# Recognition of a HigA2-like helix-turn-helix domain by a nanobody

The target was a HigA2-like helix-turn-helix domain-containing protein from Gammaproteobacteria.

Target sequence: MANEIFDDVFDALEDDPVRRKNLKLRSQLMSEINAKINEGRQTQKELALILETTQPRVSALRKGKINGFRLDMLFDFSVRLGLNLSLSKVA

Starting nanobody, numbered sequentially rather than by an antibody convention: EVKLVESGGGLVQPGGSLRLSCAASGSISSLLYVGWYRQTPGKQRDLVADIFSDGDTDYGDSVKGRFTISRDNTKNTVYLQMNSLKPEDTAVYYCYGSRDGDSDYWGQGTQVTVSS

Structure prediction before any mutation:
């Protein structure tokens, strides 16, 4: 829910199409990562070990603090969580 | 580059209070979060508390309700108010922070000892 509202706000507020697309992709990827995390029962300490990051960064991830995450970081997290995400061209 | 310097550690009786300070050399608002870890000998560092650039906070379960983290942007300082201290709170307390995915910054640590 928050990501959907956030995406709408970004569409309205971001005037650079490149930055807007990047932001939308980061938001979508963060949503997929958080869906995977919510399926499990790992603690934040356990998730920090799996993601090779810190507990505060795991907390920021779970709270949707998108400005703290680059696209490459989020992709690496998805791989470490065992998600099989790939890019497809829409055309 | 950001330097973090802790102060305010010391010896206190059980049930007592201490206030730790973490002063930053750069703008503290440029950090995604600033917070505190603690470590006892032979153990991993444990999260105590953190405060994010938007003012949101997290606490470790063992300190929730007893410790309060706060930030003063005009002094570039983060505070940890520790109330109702227990012998189990004895540790070296490290301030730490992170900027936007790039670098983690750690202080040198300050000793807190809770002992009768």
């Amino acid at each position: 829910m928050a990501n959907e509202i956030f995406d709408d706000v970004f569409d309205a507020l971001e005037d650079d199409p490149v930055r807007r697309k990047n932001l939308k992709l980061r938001s979508q990827l963060m949503s997929e990562i958080n869906a995977k995390i919510n399926e499990g029962r790992q603690t934040q300490k356990e998730l920090a070990l799996i993601l090779e990051t810190t507990q505060p960064r795991v907390s920021a991830l779970r709270k949707g603090k998108i400005n703290g995450f680059r696209l490459d970081m989020l992709f690496d997290f998805s791989v470490r969580l065992g998600l099989n995400l790939s890019l497809s061209k829409v055309a | 580059e950001v330097k973090l310097v802790e102060s305010g550690g010391g010896l206190v009786q059980p049930g007592g209070s201490l206030r730790l300070s973490c002063a930053a050399s750069g703008s503290i608002s440029s950090l995604l979060y600033v917070g505190w870890y603690r470590q006892t000998p032979g153990k991993q560092r444990d999260l105590v508390a953190d405060i994010f650039s938007d003012g949101d906070t997290d606490y470790g379960d063992s300190v929730k309700g007893r410790f309060t983290i706060s930030r003063d942007n005009t002094k570039n300082t983060v505070y940890l108010q520790m109330n109702s201290l227990k012998p189990e709170d004895t540790a070296v307390y490290y301030c730490y922070g992170s900027r936007d995915g790039d670098s983690d910054y750690w202080g040198q640590g300050t000793q807190v000892t809770v002992s009768s």

All structures and binding effects described here were inferred by computation, not observed in experiments.

## Trial 1: Position 56

Mutating the binder's aspartate 56 to leucine, in CDR2, was predicted to diminish binding. Neither the starting nanobody nor the mutant could be placed reliably on the target, so no contact could explain the difference. The starting design remained the running best.

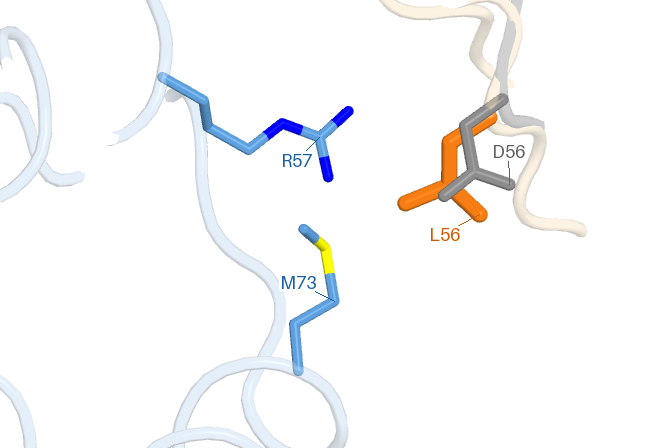
Aspartate 56 to leucine near target Arg57 and Met73, with the old binder superimposed on the new pose, the old side chain in gray, the new one in orange and target residues in blue. In every panel, a dashed line is a polar contact in that particular model; the text follows the consensus of the predictions, so the two can differ.

## Trial 2: Position 96

Changing tyrosine 96 to isoleucine, in CDR3, was expected to enhance affinity greatly. The nanobody now took up a credible position, with Ile96 just grazing Thr54 in a target loop. So faint a contact hardly accounted for the gain, and removing a rigid aromatic ring may instead have let the surrounding surfaces meet. The mutant became the running best.

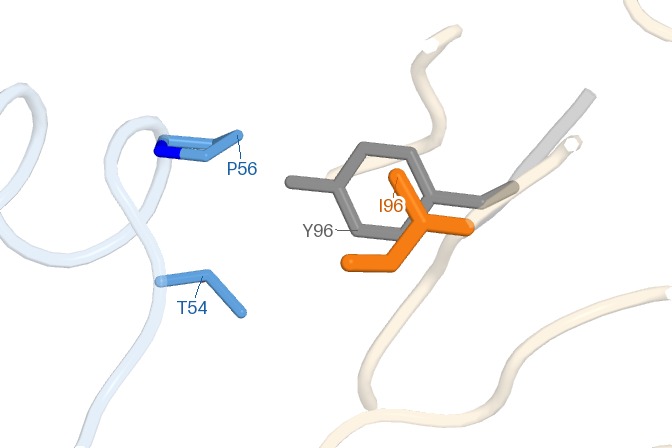
Tyrosine 96 to isoleucine, with target Thr54 and Pro56.

## Trial 3: Position 58

With aspartate 58 changed to glutamate in CDR2, predicted affinity fell. Both residues formed a hydrogen bond to target Ser59 and a salt bridge with target Lys63. However, binder Asp56 lost its own salt bridge to that lysine, and binder Tyr37 lost a hydrogen bond to the backbone of target Gln55. The extra methylene group probably preserved the local interactions at the cost of shifting others. Asp58 was retained.

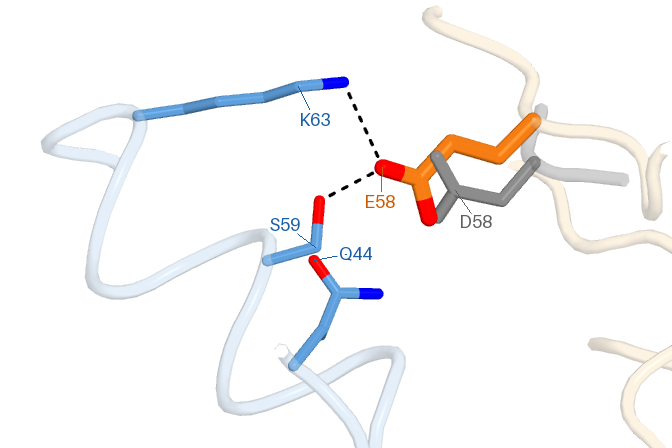
Aspartate 58 to glutamate, with target Gln44, Ser59 and Lys63.

## Trial 4: Position 32

The CDR1 mutation of leucine 32 to phenylalanine was predicted to stabilize the complex. Leucine had rested against target Gly68 alone, whereas the ring also reached target Arg57, Ala60 and Lys65. Glycine and alanine leave room for a large neighbor, and arginine and lysine offer hydrocarbon stems, so a broad nonpolar face plausibly suited this patch. Phe32 joined Ile96 in the running best.

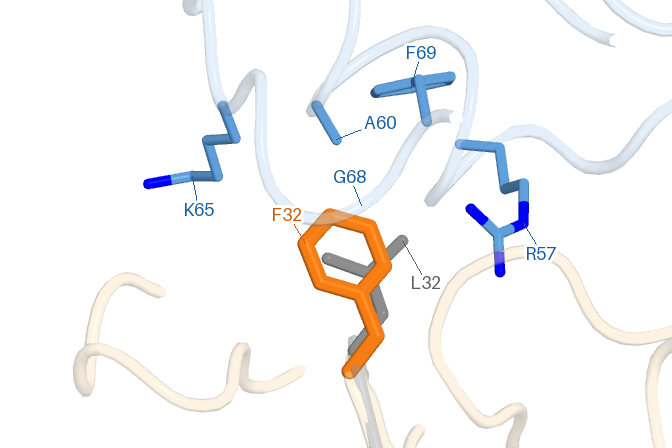
Leucine 32 to phenylalanine, with target Arg57, Ala60, Lys65, Gly68 and Phe69.

## Trial 5: Positions 33 and 98

Together, tyrosine 33 to phenylalanine in CDR1 and serine 98 to glutamine in CDR3 were predicted to be harmful. Phe33 stayed against target Pro56 but, lacking a hydroxyl, gave up the hydrogen bond to target Thr54. Gln98 kept the serine's hydrogen bond to target Arg57 and also leaned against that residue. This trial alone could not assign the loss to either mutation, and neither was kept.

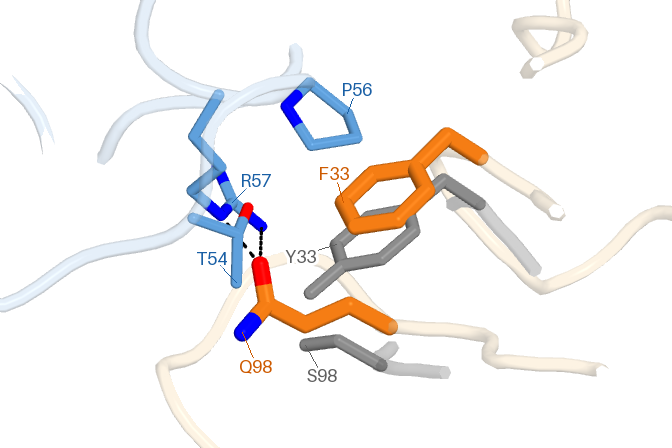
Tyrosine 33 to phenylalanine and serine 98 to glutamine, with target Thr54, Pro56 and Arg57.

## Trial 6: Position 98

On its own, serine 98 to glutamine was expected to reduce affinity sharply. The glutamine lay against target Arg57 without the serine's hydrogen bond, and the binder's framework residue Leu47 lost contact with target Gln55. Since glutamine had been unfavorable even when the bond survived in trial 5, its greater length may have been the underlying problem. The running best kept Ser98.

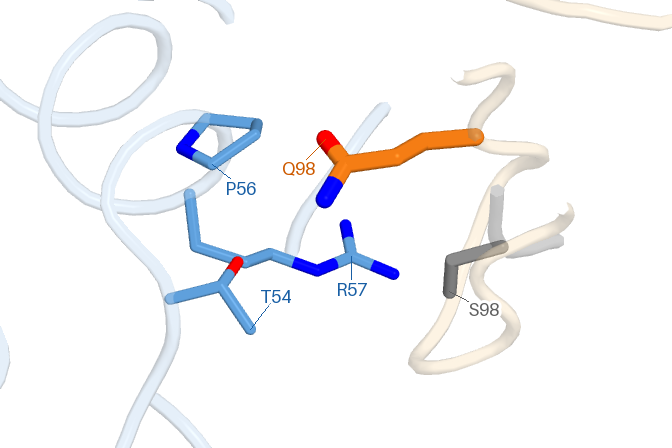
Serine 98 to glutamine, with target Thr54, Pro56 and Arg57.

## Trial 7: Position 32

Predicted affinity fell steeply when phenylalanine 32 was changed to asparagine. The ring's contacts with target Arg57, Ala60, Lys65 and Gly68 gave way to a light brush with target Asn67 and Gly68. Binder Tyr33 gained contact with target Arg57, but this evidently did not compensate. A short polar side chain seemed unable to cover the patch, and Phe32 stayed.

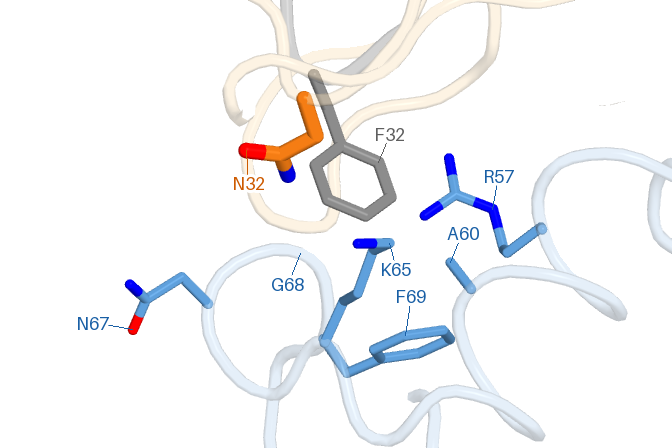
Phenylalanine 32 to asparagine, with target Arg57, Ala60, Lys65, Asn67, Gly68 and Phe69.

## Trial 8: Position 52

In CDR2, phenylalanine 52 to asparagine was predicted to destabilize the complex severely. The ring had lain across Pro56 and Ala60 of a target helix and Lys65 of a target loop. With asparagine, the binding orientation became uncertain, suggesting that this nonpolar contact helped anchor the whole nanobody. The mutation was discarded.

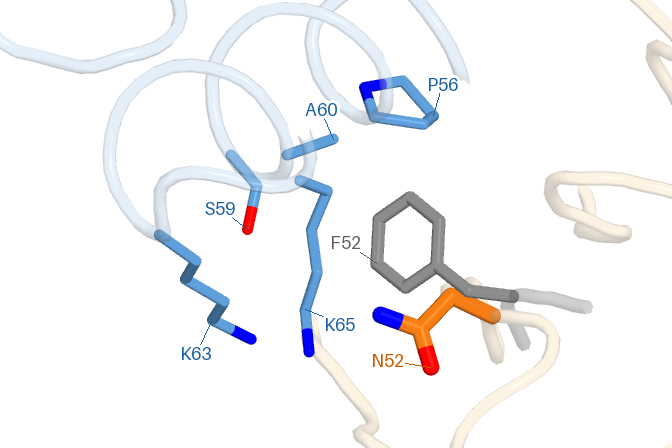
Phenylalanine 52 to asparagine, with target Pro56, Ser59, Ala60, Lys63 and Lys65.

## Trial 9: Position 32

Mutating phenylalanine 32 to glutamine was predicted to diminish binding. Glutamine stayed against target Gly68 and formed a hydrogen bond to target Arg57, but it no longer reached target Ala60 or Lys65. Binder Tyr37 also lost contact with target Pro56. Longer reach and the new bond may explain why glutamine cost less than asparagine, yet neither amide matched the ring, which remained in the running best.

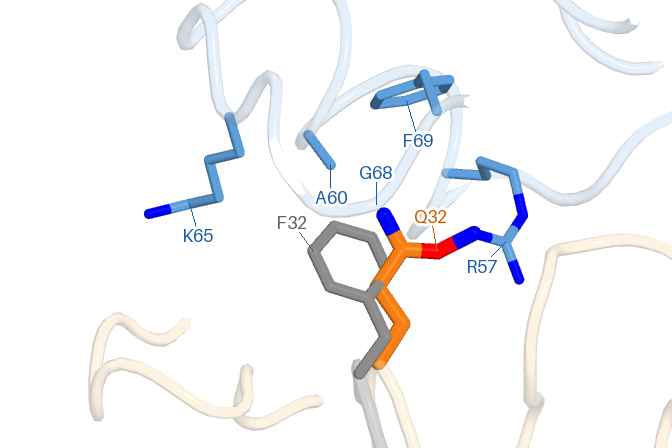
Phenylalanine 32 to glutamine, with target Arg57, Ala60, Lys65, Gly68 and Phe69.

## Trial 10: Positions 96 and 101

Two CDR3 mutations, isoleucine 96 to arginine and glycine 101 to glutamine, were jointly predicted to boost binding. Arg96, like isoleucine, only skimmed target Thr54. Gly101 had been in marginal contact with target Arg57, Gly68, Arg70 and Met73, whereas Gln101 settled against Arg70 and Met73. Elsewhere, binder Tyr33 gained contact with target Arg57, and binder Tyr37 lost contact with target Pro56.

The firmer fit at position 101 offered a possible explanation, but neither mutation was tested alone, so the credit belonged to the pair. Both entered the running best.

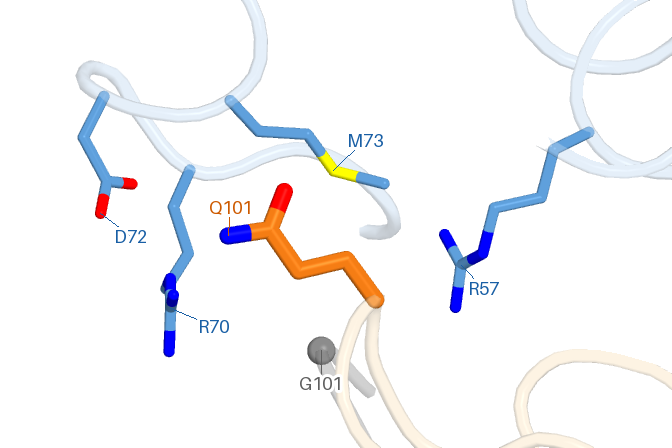
Glycine 101 to glutamine near target Arg57, Arg70, Asp72 and Met73, with the old binder superimposed on the new pose.

## Trial 11: Position 33

By itself, tyrosine 33 to phenylalanine was predicted to be harmless, though no improvement. The ring still met target Thr54 and Pro56, while the hydrogen bond to Thr54 and the contact with target Arg57 disappeared. The hydroxyl thus appeared dispensable, perhaps because bonding to the target scarcely repaid its removal from water. This agreed with Gln98 being the main liability in trial 5. The running best kept Tyr33.

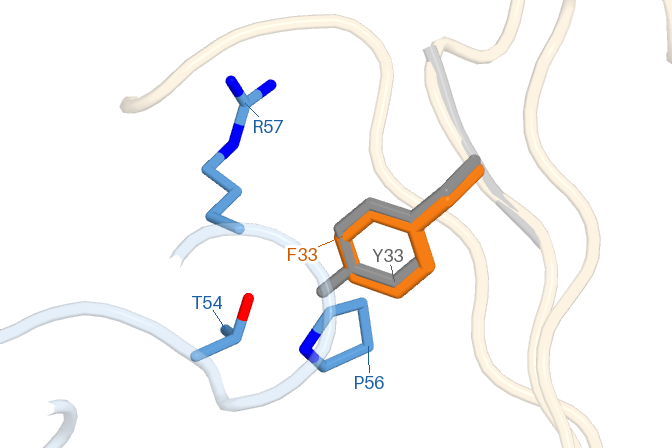
Tyrosine 33 to phenylalanine, with target Thr54, Pro56 and Arg57.

## Trial 12: Position 52

Changing phenylalanine 52 to arginine was expected to reduce affinity greatly. The ring's contacts with target Pro56, Ala60 and Lys65 vanished, and a positive charge now sat near target Lys63. Binder Tyr33 lost its hydrogen bond to target Thr54 and its contact with target Arg57, while binder Asp56 no longer lay snugly against target Lys65. Repulsion probably compounded the loss of nonpolar surface, and Phe52 was retained.

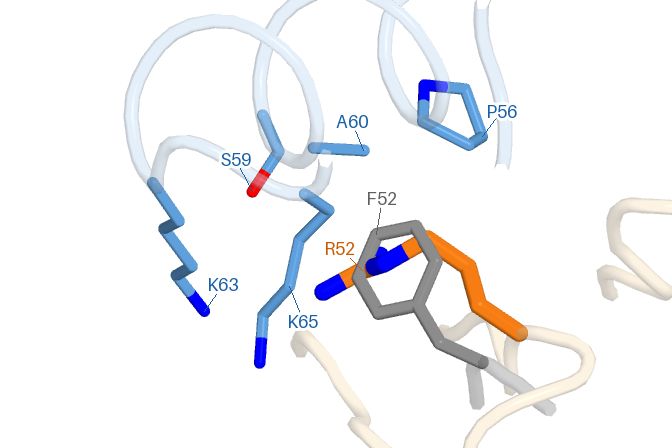
Phenylalanine 52 to arginine, with target Pro56, Ser59, Ala60, Lys63 and Lys65.

## Trial 13: Position 101

Predicted affinity held roughly steady when glutamine 101 was changed to glutamate. The new side chain remained against target Met73, but it lost the close contact with target Arg70 and brought a negative charge near target Asp72. The contacts did not explain why this cost so little, although the basic Arg70 may have offset the repulsion from a distance. Gln101 stayed in the running best.

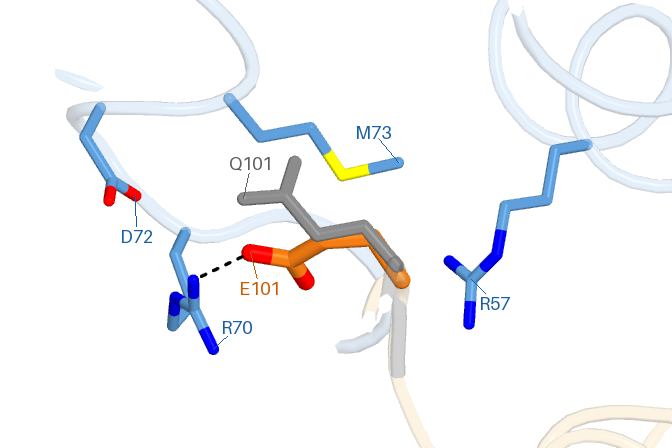
Glutamine 101 to glutamate, with target Arg57, Arg70, Asp72 and Met73.

## Trial 14: Positions 56 and 96

Combining aspartate 56 to asparagine with arginine 96 to tyrosine was predicted to be very harmful. The mutant had no dependable placement on the target. Binder Asp56 had formed salt bridges with target Lys63 and Lys65, which a neutral amide could not reproduce. Arg96 had made only glancing contact with target Thr54, but its replacement restored the tyrosine whose removal had been so favorable in trial 2. Either mutation or both could have been responsible, and both were dropped.

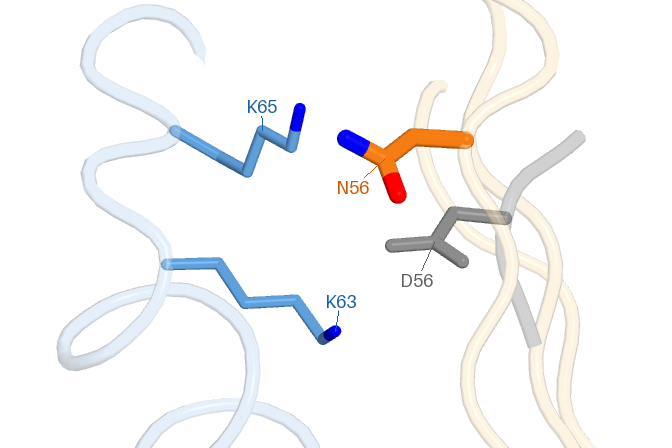
Aspartate 56 to asparagine, with target Lys63 and Lys65.

## Trial 15: Position 50

The CDR2 mutation of aspartate 50 to isoleucine was predicted to destabilize the complex. Both side chains rested against target Pro56. Binder Phe52 gained contact with target Ser59, but binder Tyr33 lost contact with target Arg57, and binder Asp58 lost its salt bridge to target Lys63. Although a nonpolar residue might seem a natural partner for proline, the branched side chain apparently disturbed its neighbors. Asp50 was kept.

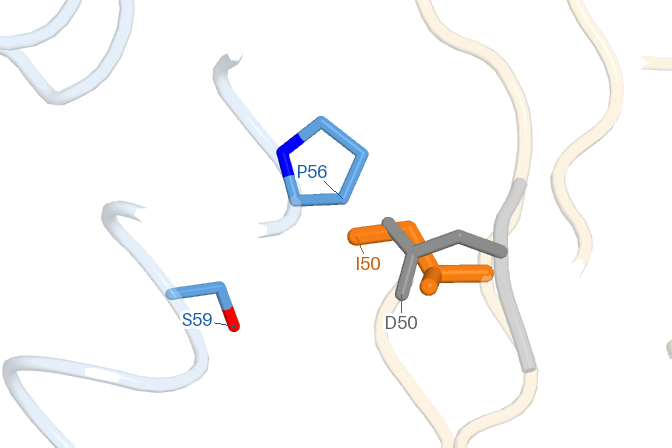
Aspartate 50 to isoleucine, with target Pro56 and Ser59.

## Trial 16: Position 52

With phenylalanine 52 changed to valine, predicted affinity fell markedly. Valine only grazed target Lys65 and did not reach target Pro56 or Ala60. The backbone of binder Thr57 also lost its hydrogen bond to target Lys63. Taken with asparagine and arginine, this suggested that the site needed a broad ring and that nonpolar character alone was insufficient. Phe52 remained.

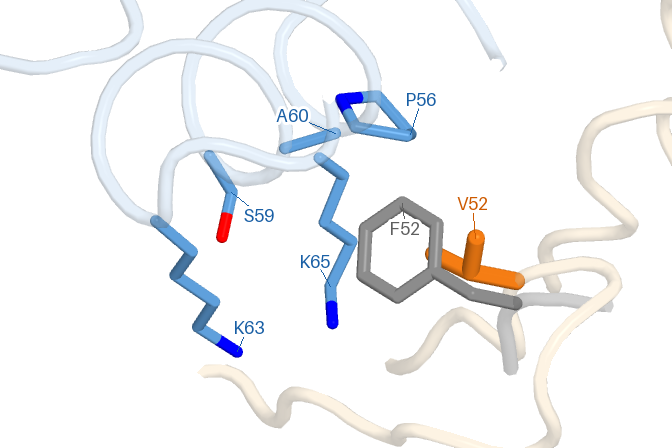
Phenylalanine 52 to valine, with target Pro56, Ser59, Ala60, Lys63 and Lys65.

## The resulting design

The best design overall came from trial 10 and differed from the start by leucine 32 to phenylalanine, tyrosine 96 to arginine and glycine 101 to glutamine. Its predicted affinity was far higher than the starting nanobody's, although its interface was modelled with only moderate confidence.

Final nanobody: EVKLVESGGGLVQPGGSLRLSCAASGSISSLFYVGWYRQTPGKQRDLVADIFSDGDTDYGDSVKGRFTISRDNTKNTVYLQMNSLKPEDTAVYYCRGSRDQDSDYWGQGTQVTVSS

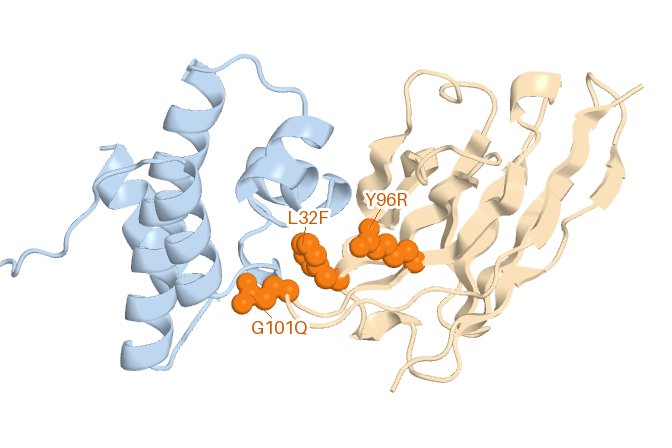
The whole final complex, with the target in pale blue, the binder in pale orange and the side chains that differ from the start as orange spheres.

## What the target asks of a binder

The predictions favored aromatic cover over the target surface around Pro56, Arg57, Ala60, Lys65 and Gly68. Binder Phe52 and Phe32 supplied it, and every alternative tried at those positions fared worse. At binder position 33, either tyrosine or phenylalanine served beside target Thr54 and Pro56.

They also favored acidic partners for the target's basic residues. Binder Asp54, Asp56 and Asp58 engaged target Lys63 and Lys65, with aspartate preferred to glutamate at position 58. Binder Asp46 paired with target Lys45, and binder Asp102 with target Arg70, although positions 46, 54 and 102 were never varied.

In CDR3, the preferred combination was a small serine at 98, isoleucine or arginine at 96, and glutamine or glutamate at 101 against target Met73. The predictions argued against tyrosine at binder position 96, glutamine at 98, isoleucine at 50, loss of the charge at 56, and a positive side chain at 52 facing target Lys63.